Designing a nanobody against Vibrio pyridoxamine 5'-phosphate oxidase

The target is pyridoxamine 5'-phosphate oxidase from Vibrio, possibly just one domain of it: MSFNLAELAAEEKNRIELDKQAAFLVWKLKQGKAGPEELTKYISSIRSADEQTWFEQCVEKYKRVMGVM

The starting nanobody has 124 residues: QVQLVESGGGLVQAGGSLRLSCAASGRTSSIKTMGWFRQAPGKEREFVAAIIWIGGDTYYADSVKGRFTISRDNAKNTVYLQMNSLKPEDTAVYYCAATQFYAFGLIPELEYYWGQGTQVTVSS

Modelled complex:
């Protein structure tokens, strides 16, 4: 396993963007503006398994924060 | 458990500049994003600008892009809002805000810590 600083910075930035998307999608679920299939569709677009796991963790976090489910 | 103290507001002529500051204290280790909202009389509070603490990425409301710059001083847990080319429409109470979430300004239901606000008045 090898890292470089540019690759590490890009990974962190992508994780922050996934967190923001999770917040937005959970908010849309709460408002009735999206169904659970939109989450499934977004997850399938994520390129790496580590990022998929991170996104799912963010979704669960925002469900608790916003009182969804 | 987070206190936010704003300063730097005041009266300025159109076209002028002001620099707002917001110092955070208390249990600040959980803060992910800091930024500014503003509220003009009779209007809803609106997002102005935010900075993500790790990495320093910034984002702005369209109405202020190119004129306002948000920045930070990590050592002081302080954010700044440099406001240039001010217009009478920028007149508002400016509120510093902080959150443990990256989605600052995007979702109304997120919890924010709030400052008490500082008045900015731009005369024509």
């Amino acid at each position: 396993m090898s890292f470089n600083l540019a690759e590490l910075a890009a990974e962190e930035k992508n994780r922050i963007e996934l967190d923001k998307q999770a917040a937005f999608l959970v908010w849309k679920l709460k408002q009735g503006k999206a169904g659970p299939e939109e989450l499934t569709k977004y997850i399938s677009s994520i390129r790496s398994a580590d990022e998929q796991t991170w996104f799912e963790q963010c979704v669960e976090k925002y469900k608790r924060v916003m009182g969804v489910m | 458990q987070v206190q936010l103290v704003e300063s730097g507001g005041g009266l300025v002529q159109a076209g002028g500049s002001l620099r707002l500051s917001c110092a955070a204290s208390g249990r600040t280790s959980s803060i992910k994003t800091m930024g500014w909202f503003r509220q003009a009389p009779g209007k809803e509070r609106e997002f102005v600008a935010a900075i993500i603490w790790i990495g320093g990425d910034t984002y702005y409301a369209d109405s202020v892009k190119g004129r306002f710059t948000i920045s930070r001083d990590n050592a002081k847990n302080t954010v700044y809002l440099q406001m240039n080319s001010l217009k009478p429409e920028d007149t508002a109470v400016y509120y510093c805000a902080a959150t443990q979430f990256y989605a600052f300004g995007l979702i109304p239901e997120l919890e924010y810590y709030w400052g008490q606000g500082t008045q900015v008045t731009v005369s024509s």

The site is helical. In the starting model, the binder's CDR2 puts I52 against target I16 and pairs D57 with target K13. CDR3 supplies the rest: Y102 lies on target I16, D19 and K20, F101 on Y62 and V65, L110 on Y62, and I107 on A23, F24, W27 and M66. Binder P108 and E109 also meet target W27, with E109 reaching K30 and Q31 as well.

Every structure and outcome here is computed, and none is measured. Numbering runs sequentially along each chain, without an antibody scheme. Each step mutates the incumbent, the best design so far, and is compared with it.

Step 1. F to Y at position 101, together with Y to K at position 102, scores far below the incumbent. The original rings cover target Y62 and V65, and I16, D19 and K20, respectively, whereas the variant has no reliable placement. One mutation adds a hydroxyl and the other trades a ring for a charge, and this step cannot separate their effects.

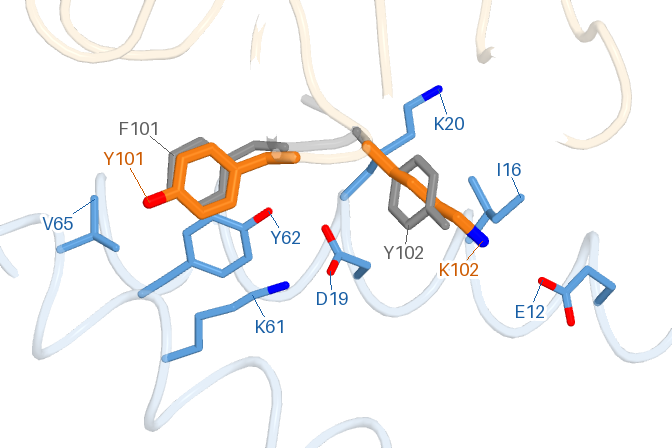
F to Y at 101 and Y to K at 102, overlaid on the earlier pose near target I16, D19, K20, Y62 and V65, with old side chains gray, new ones orange and target residues blue. Only one of the repeated predictions is pictured each time, with dashes for its possible hydrogen bonds; the text goes by what most predictions agree on, which may be fewer bonds.

Step 2. With Y to R at position 102 alone, predicted binding is greatly reduced. Again the model cannot settle on a pose. Arginine could in principle pair with target D19, but it probably makes a poor substitute for a ring lying against nonpolar I16.

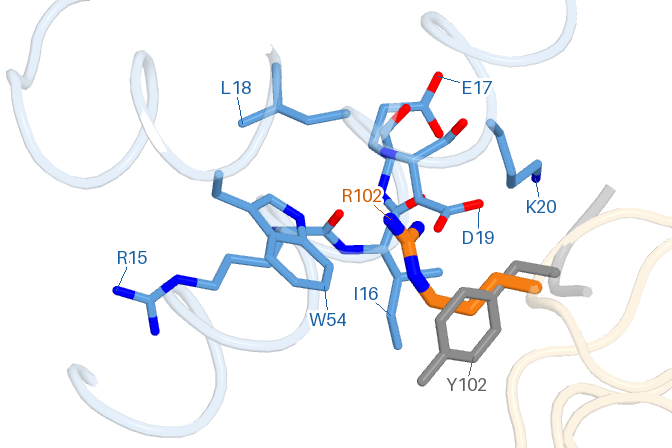
Y to R at 102, overlaid on the earlier pose beside target I16, D19 and K20.

Step 3. D to L at position 57 leaves predicted binding essentially unchanged, and the incumbent stays. The salt bridge to target K13 becomes a packing contact with the same lysine. Binder Y59 gains a hydrogen bond to target E17, while binder E109 loses its salt bridge to K30. Either these changes cancel or the ion pairs contribute little.

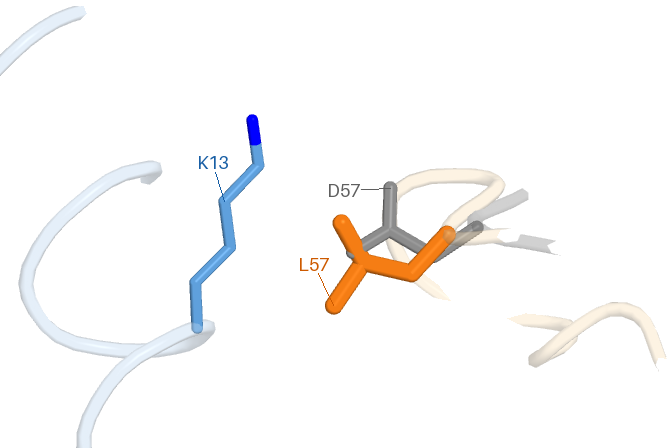
D to L at 57, with target K13.

Step 4. For F to T at position 101, the predicted effect is negative. Phenylalanine rests on target Y62 and V65, but with threonine the binder's position becomes uncertain. A short, partly polar side chain presumably cannot cover that hydrophobic surface.

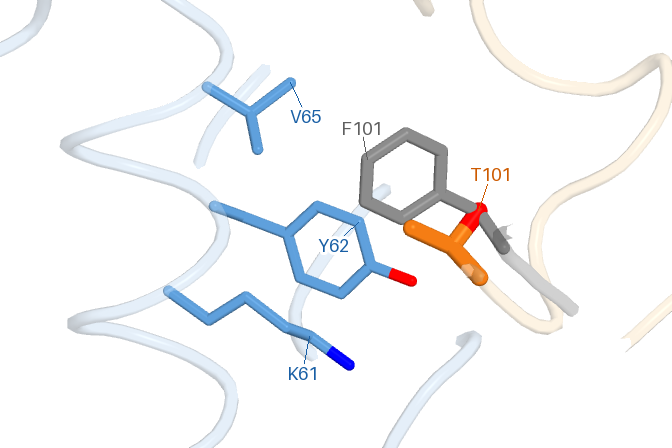
F to T at 101, with target K61, Y62 and V65.

Step 5. Y to V at position 59 and L to Y at position 110 give much higher predicted affinity, and this becomes the incumbent. Binder Y59 only grazed target K20, and valine makes no consistent contact. At 110, leucine's packing on target Y62 gives way to a hydrogen bond from tyrosine to the V65 backbone.

The pose also shifts. Binder F101 adds target K61 and A103 meets Y62, while I107 leaves A23 and F24. Binder D57 loses K13 and sits near the like charge of target E17. The new hydrogen bond is a plausible source of the gain, but neither mutation is tested alone.

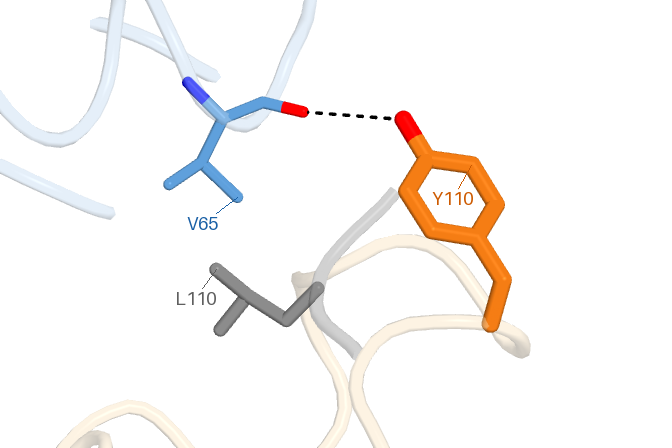
L to Y at 110 beside target V65, with the old binder overlaid on the new pose.

Step 6. Y to D at position 102 sharply lowers predicted affinity. In the shifted pose tyrosine lies on target I16 and D19, and aspartate yields no dependable complex. Repulsion from D19 may contribute, but since arginine also fares badly, losing the ring's nonpolar surface is the more general explanation.

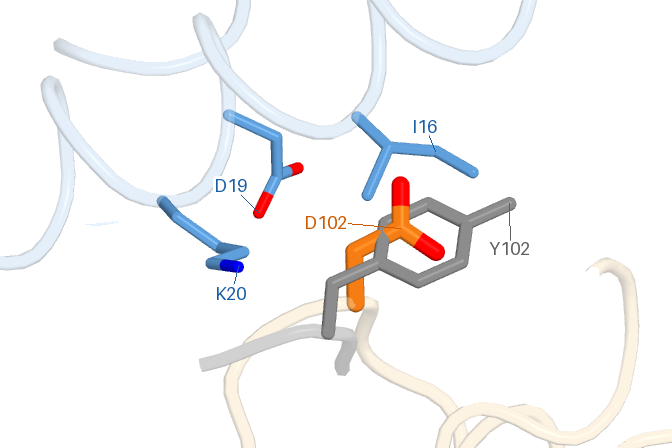
Y to D at 102, overlaid on the earlier pose near target I16, D19 and K20.

Step 7. G to I at position 55 improves predicted binding and is carried forward. Glycine makes no lasting contact, whereas isoleucine reaches target I16. Binder I52 also regains I16, and D57 recovers its salt bridge to K13. The added hydrocarbon probably helps CDR2 bury more of I16.

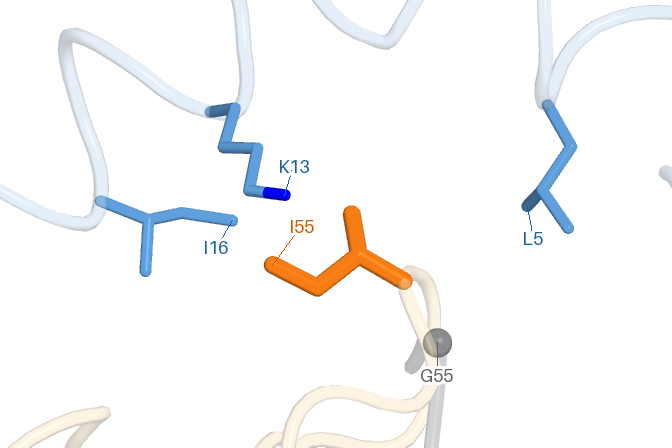
G to I at 55, with target L5, K13 and I16.

Step 8. I to L at position 107 scores about level with the incumbent and is not kept. Isoleucine now lies on target Y62 and V65, and leucine retains only Y62. The binder's I52 contact with I16 and D57 bridge to K13 also disappear, suggesting that neither is essential. Either aliphatic shape seems to serve at 107.

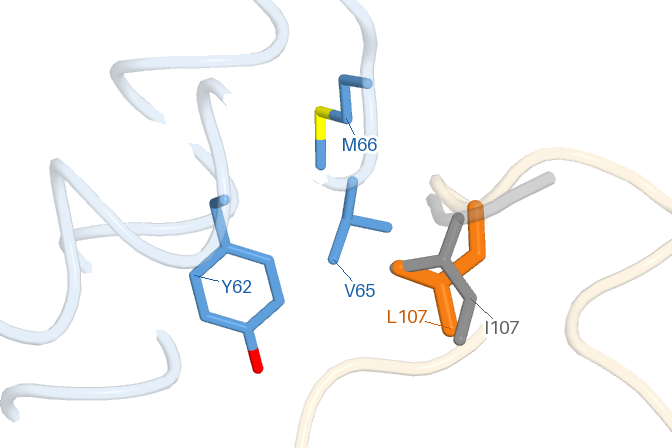
I to L at 107, with target Y62, V65 and M66.

Step 9. The predicted effect of L to Y at position 106 is strongly negative. Both side chains lie against target F24 and W27, so the contacts do not explain the drop. The larger, hydroxyl-bearing ring may simply fit less well between loop and helix.

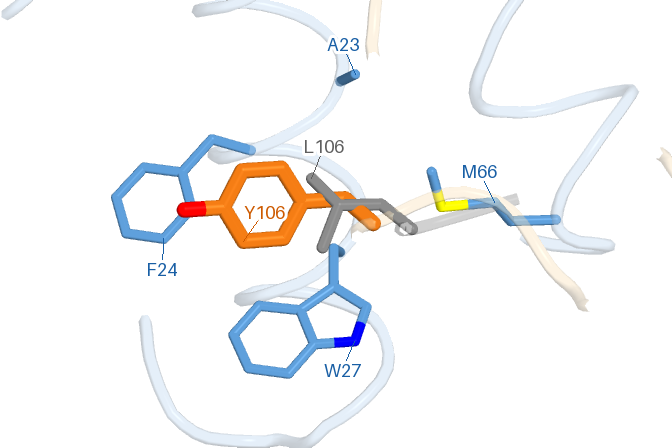
L to Y at 106, with target A23, F24, W27 and M66.

Step 10. Y to K at position 102, this time alone, leaves predicted binding much reduced. Tyrosine's seat on target I16 and D19 is replaced by an unresolved pose. Lysine is thus damaging by itself, so step 1 is no evidence against tyrosine at 101.

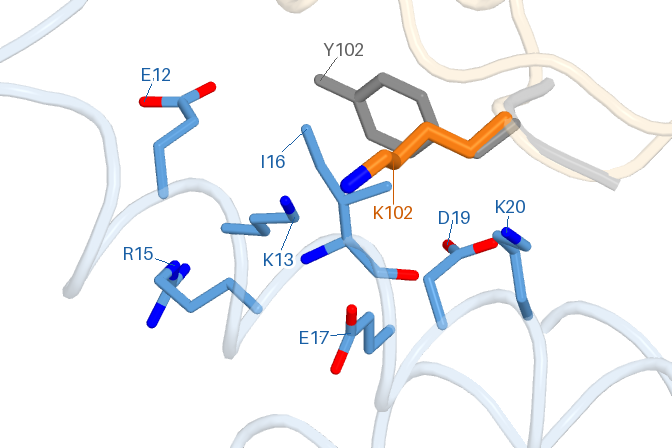
Y to K at 102, overlaid on the earlier pose among target E12, I16, D19 and K20.

Step 11. I to V at position 54 makes no clear difference to predicted affinity, and isoleucine stays. It packs against target I16, while the shorter valine only brushes F3, L5, L8 and E12. The same I52 and D57 contacts lapse as in step 8. With binder I55 available to cover I16, position 54 may have some slack.

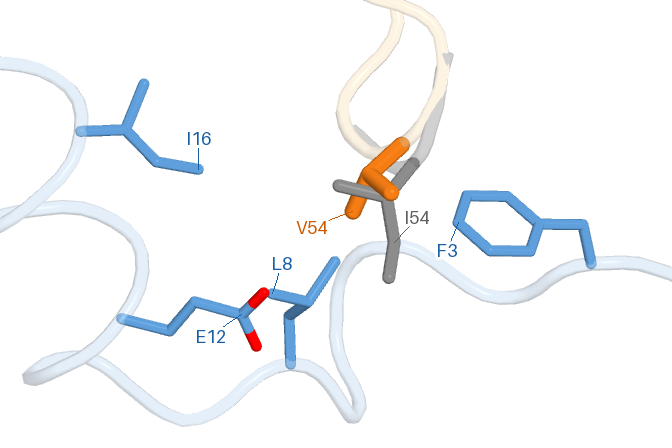
I to V at 54, with target F3, L8, E12 and I16.

Step 12. Y to R at position 102, now on the newer incumbent, scores far below it. The ring's contacts with target I16 and D19 go, and no convincing pose emerges. The mutations accepted since step 2 have not made arginine tolerable.

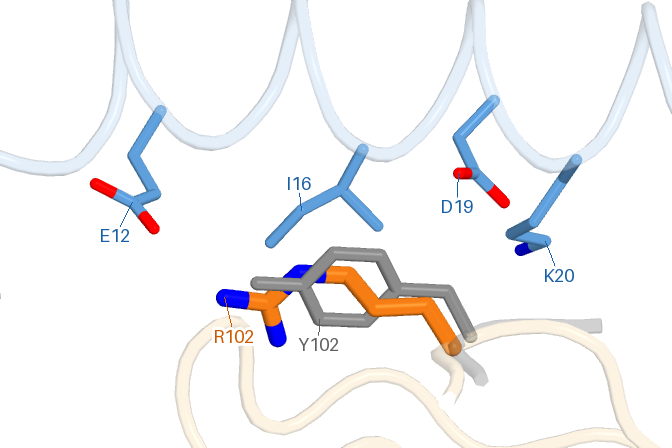
Y to R at 102, overlaid on the earlier pose near target E12, I16, D19 and K20.

Step 13. With I to G at position 52 and Y to L at position 102, predicted affinity is lower. Glycine gives up target I16, but leucine keeps both of tyrosine's partners, I16 and D19. Binder D57 switches from K13 to K20, and the A103 backbone gains a hydrogen bond to target Y62. Unlike the charged replacements, leucine allows a defined pose, which fits a need for nonpolar bulk at 102. The loss could come from either mutation.

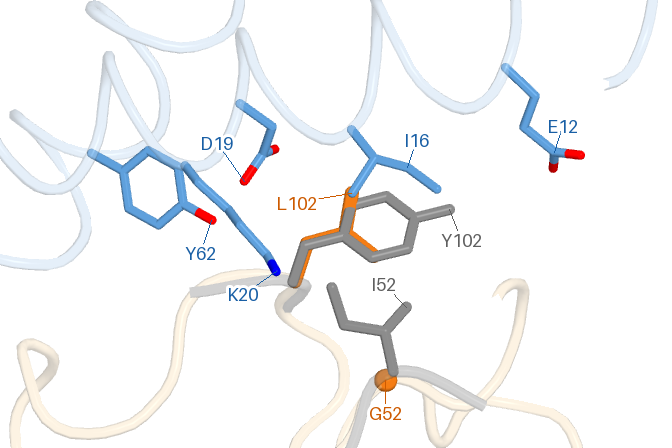
I to G at 52 and Y to L at 102, with target I16, D19, K20 and Y62.

Step 14. I to N at position 107 reduces predicted binding severely. Isoleucine packs against target Y62 and V65, while the asparagine variant cannot be placed with confidence. Since similarly sized leucine is tolerated, the likely problem is a polar amide on a hydrophobic patch.

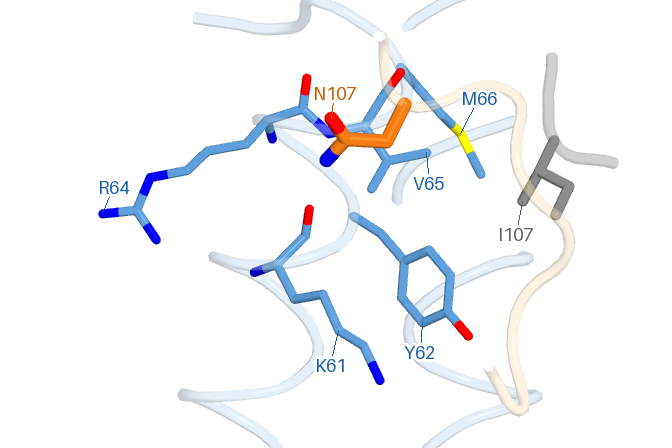
I to N at 107, overlaid on the earlier pose beside target Y62, V65 and M66.

Step 15. L to I at position 106 scores above the incumbent and replaces it. The side chain keeps target W27 and exchanges F24 for A23. The gain comes even though binder I52 loses I16 and I107 loses Y62 and V65. Taken with step 9, this suggests that shape matters at 106, where a compact, beta-branched residue may sit better against the helix.

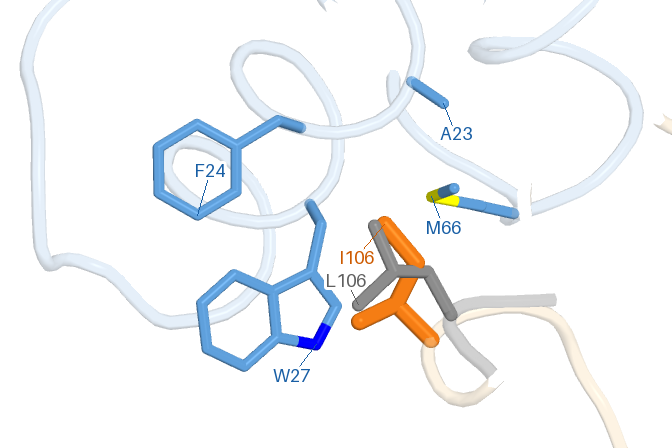
L to I at 106, with target A23, F24, W27 and M66.

Step 16. F to D at position 101, combined with Y to M at position 110, has a large negative predicted effect. No trustworthy pose remains. The pair removes both the ring on target K61, Y62 and V65 and the hydroxyl that can bond to the V65 backbone. A charge at 101 looks costly in light of step 4, but the two effects cannot be separated.

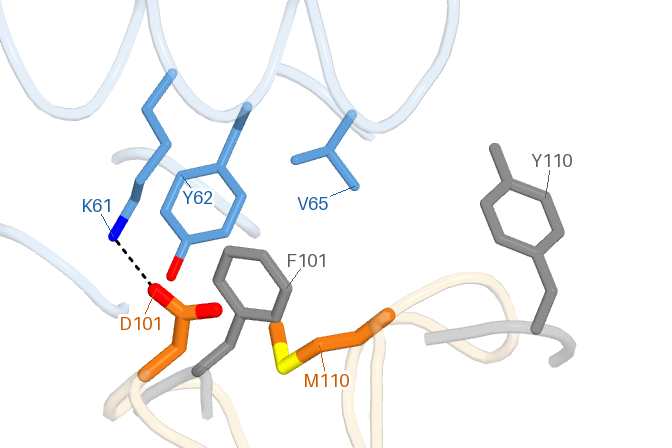
F to D at 101 and Y to M at 110, with target K61, Y62 and V65.

Step 17. W to L at position 53 and V to Q at position 59 raise predicted affinity, and both are kept. Neither position touches the target consistently, before or after, although binder I107 regains target Y62. The contacts offer little explanation. An indirect effect on the loops is possible, and neither mutation can be credited alone.

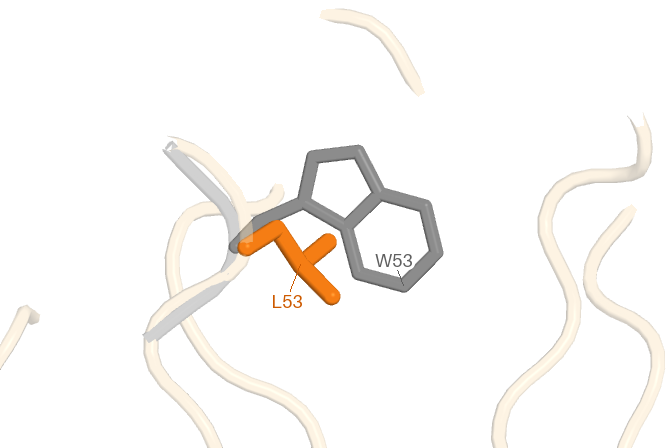
W to L at 53, with no target residue near enough to be drawn.

The design from step 17 is the best overall, scoring far above the start with a confidently modelled interface: QVQLVESGGGLVQAGGSLRLSCAASGRTSSIKTMGWFRQAPGKEREFVAAIILIIGDTQYADSVKGRFTISRDNAKNTVYLQMNSLKPEDTAVYYCAATQFYAFGIIPEYEYYWGQGTQVTVSS

It differs from the start by L53, I55, Q59, I106 and Y110.

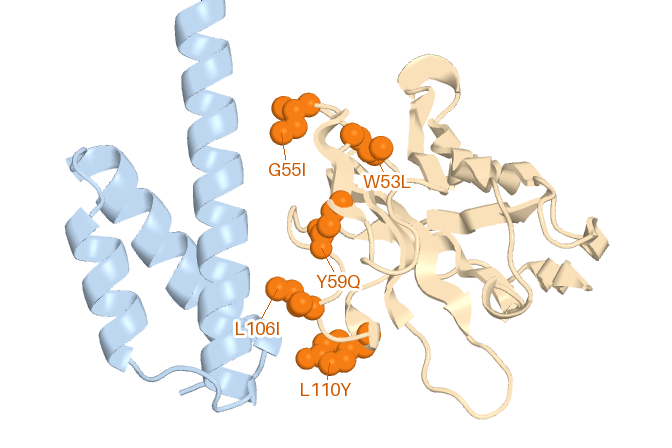
The final complex, with the target pale blue, the binder pale orange and the side chains that differ from the start as orange spheres.

The predictions favor a binder that covers three largely hydrophobic patches on this target. Around target I16, they favor Y102, which also meets D19, and an aliphatic side chain at 55, where isoleucine also meets K13. At target A23 and W27, they favor isoleucine at 106 over leucine, and both over tyrosine. Around target Y62 and V65, they favor an aromatic F101 and isoleucine or leucine at 107, with binder A103, P108 and E111 adding packing. Y110 supplies a hydrogen bond to the V65 backbone, though its benefit is seen only in a double mutation.

The mutations to avoid, by these predictions, are a charge of either sign at 102, a small polar residue at 101 or 107, and tyrosine at 106. Salt bridges appear secondary, since they come and go with little consequence and the best design leaves binder D57 near target E17. Well-shaped nonpolar contact is what the models favor most consistently.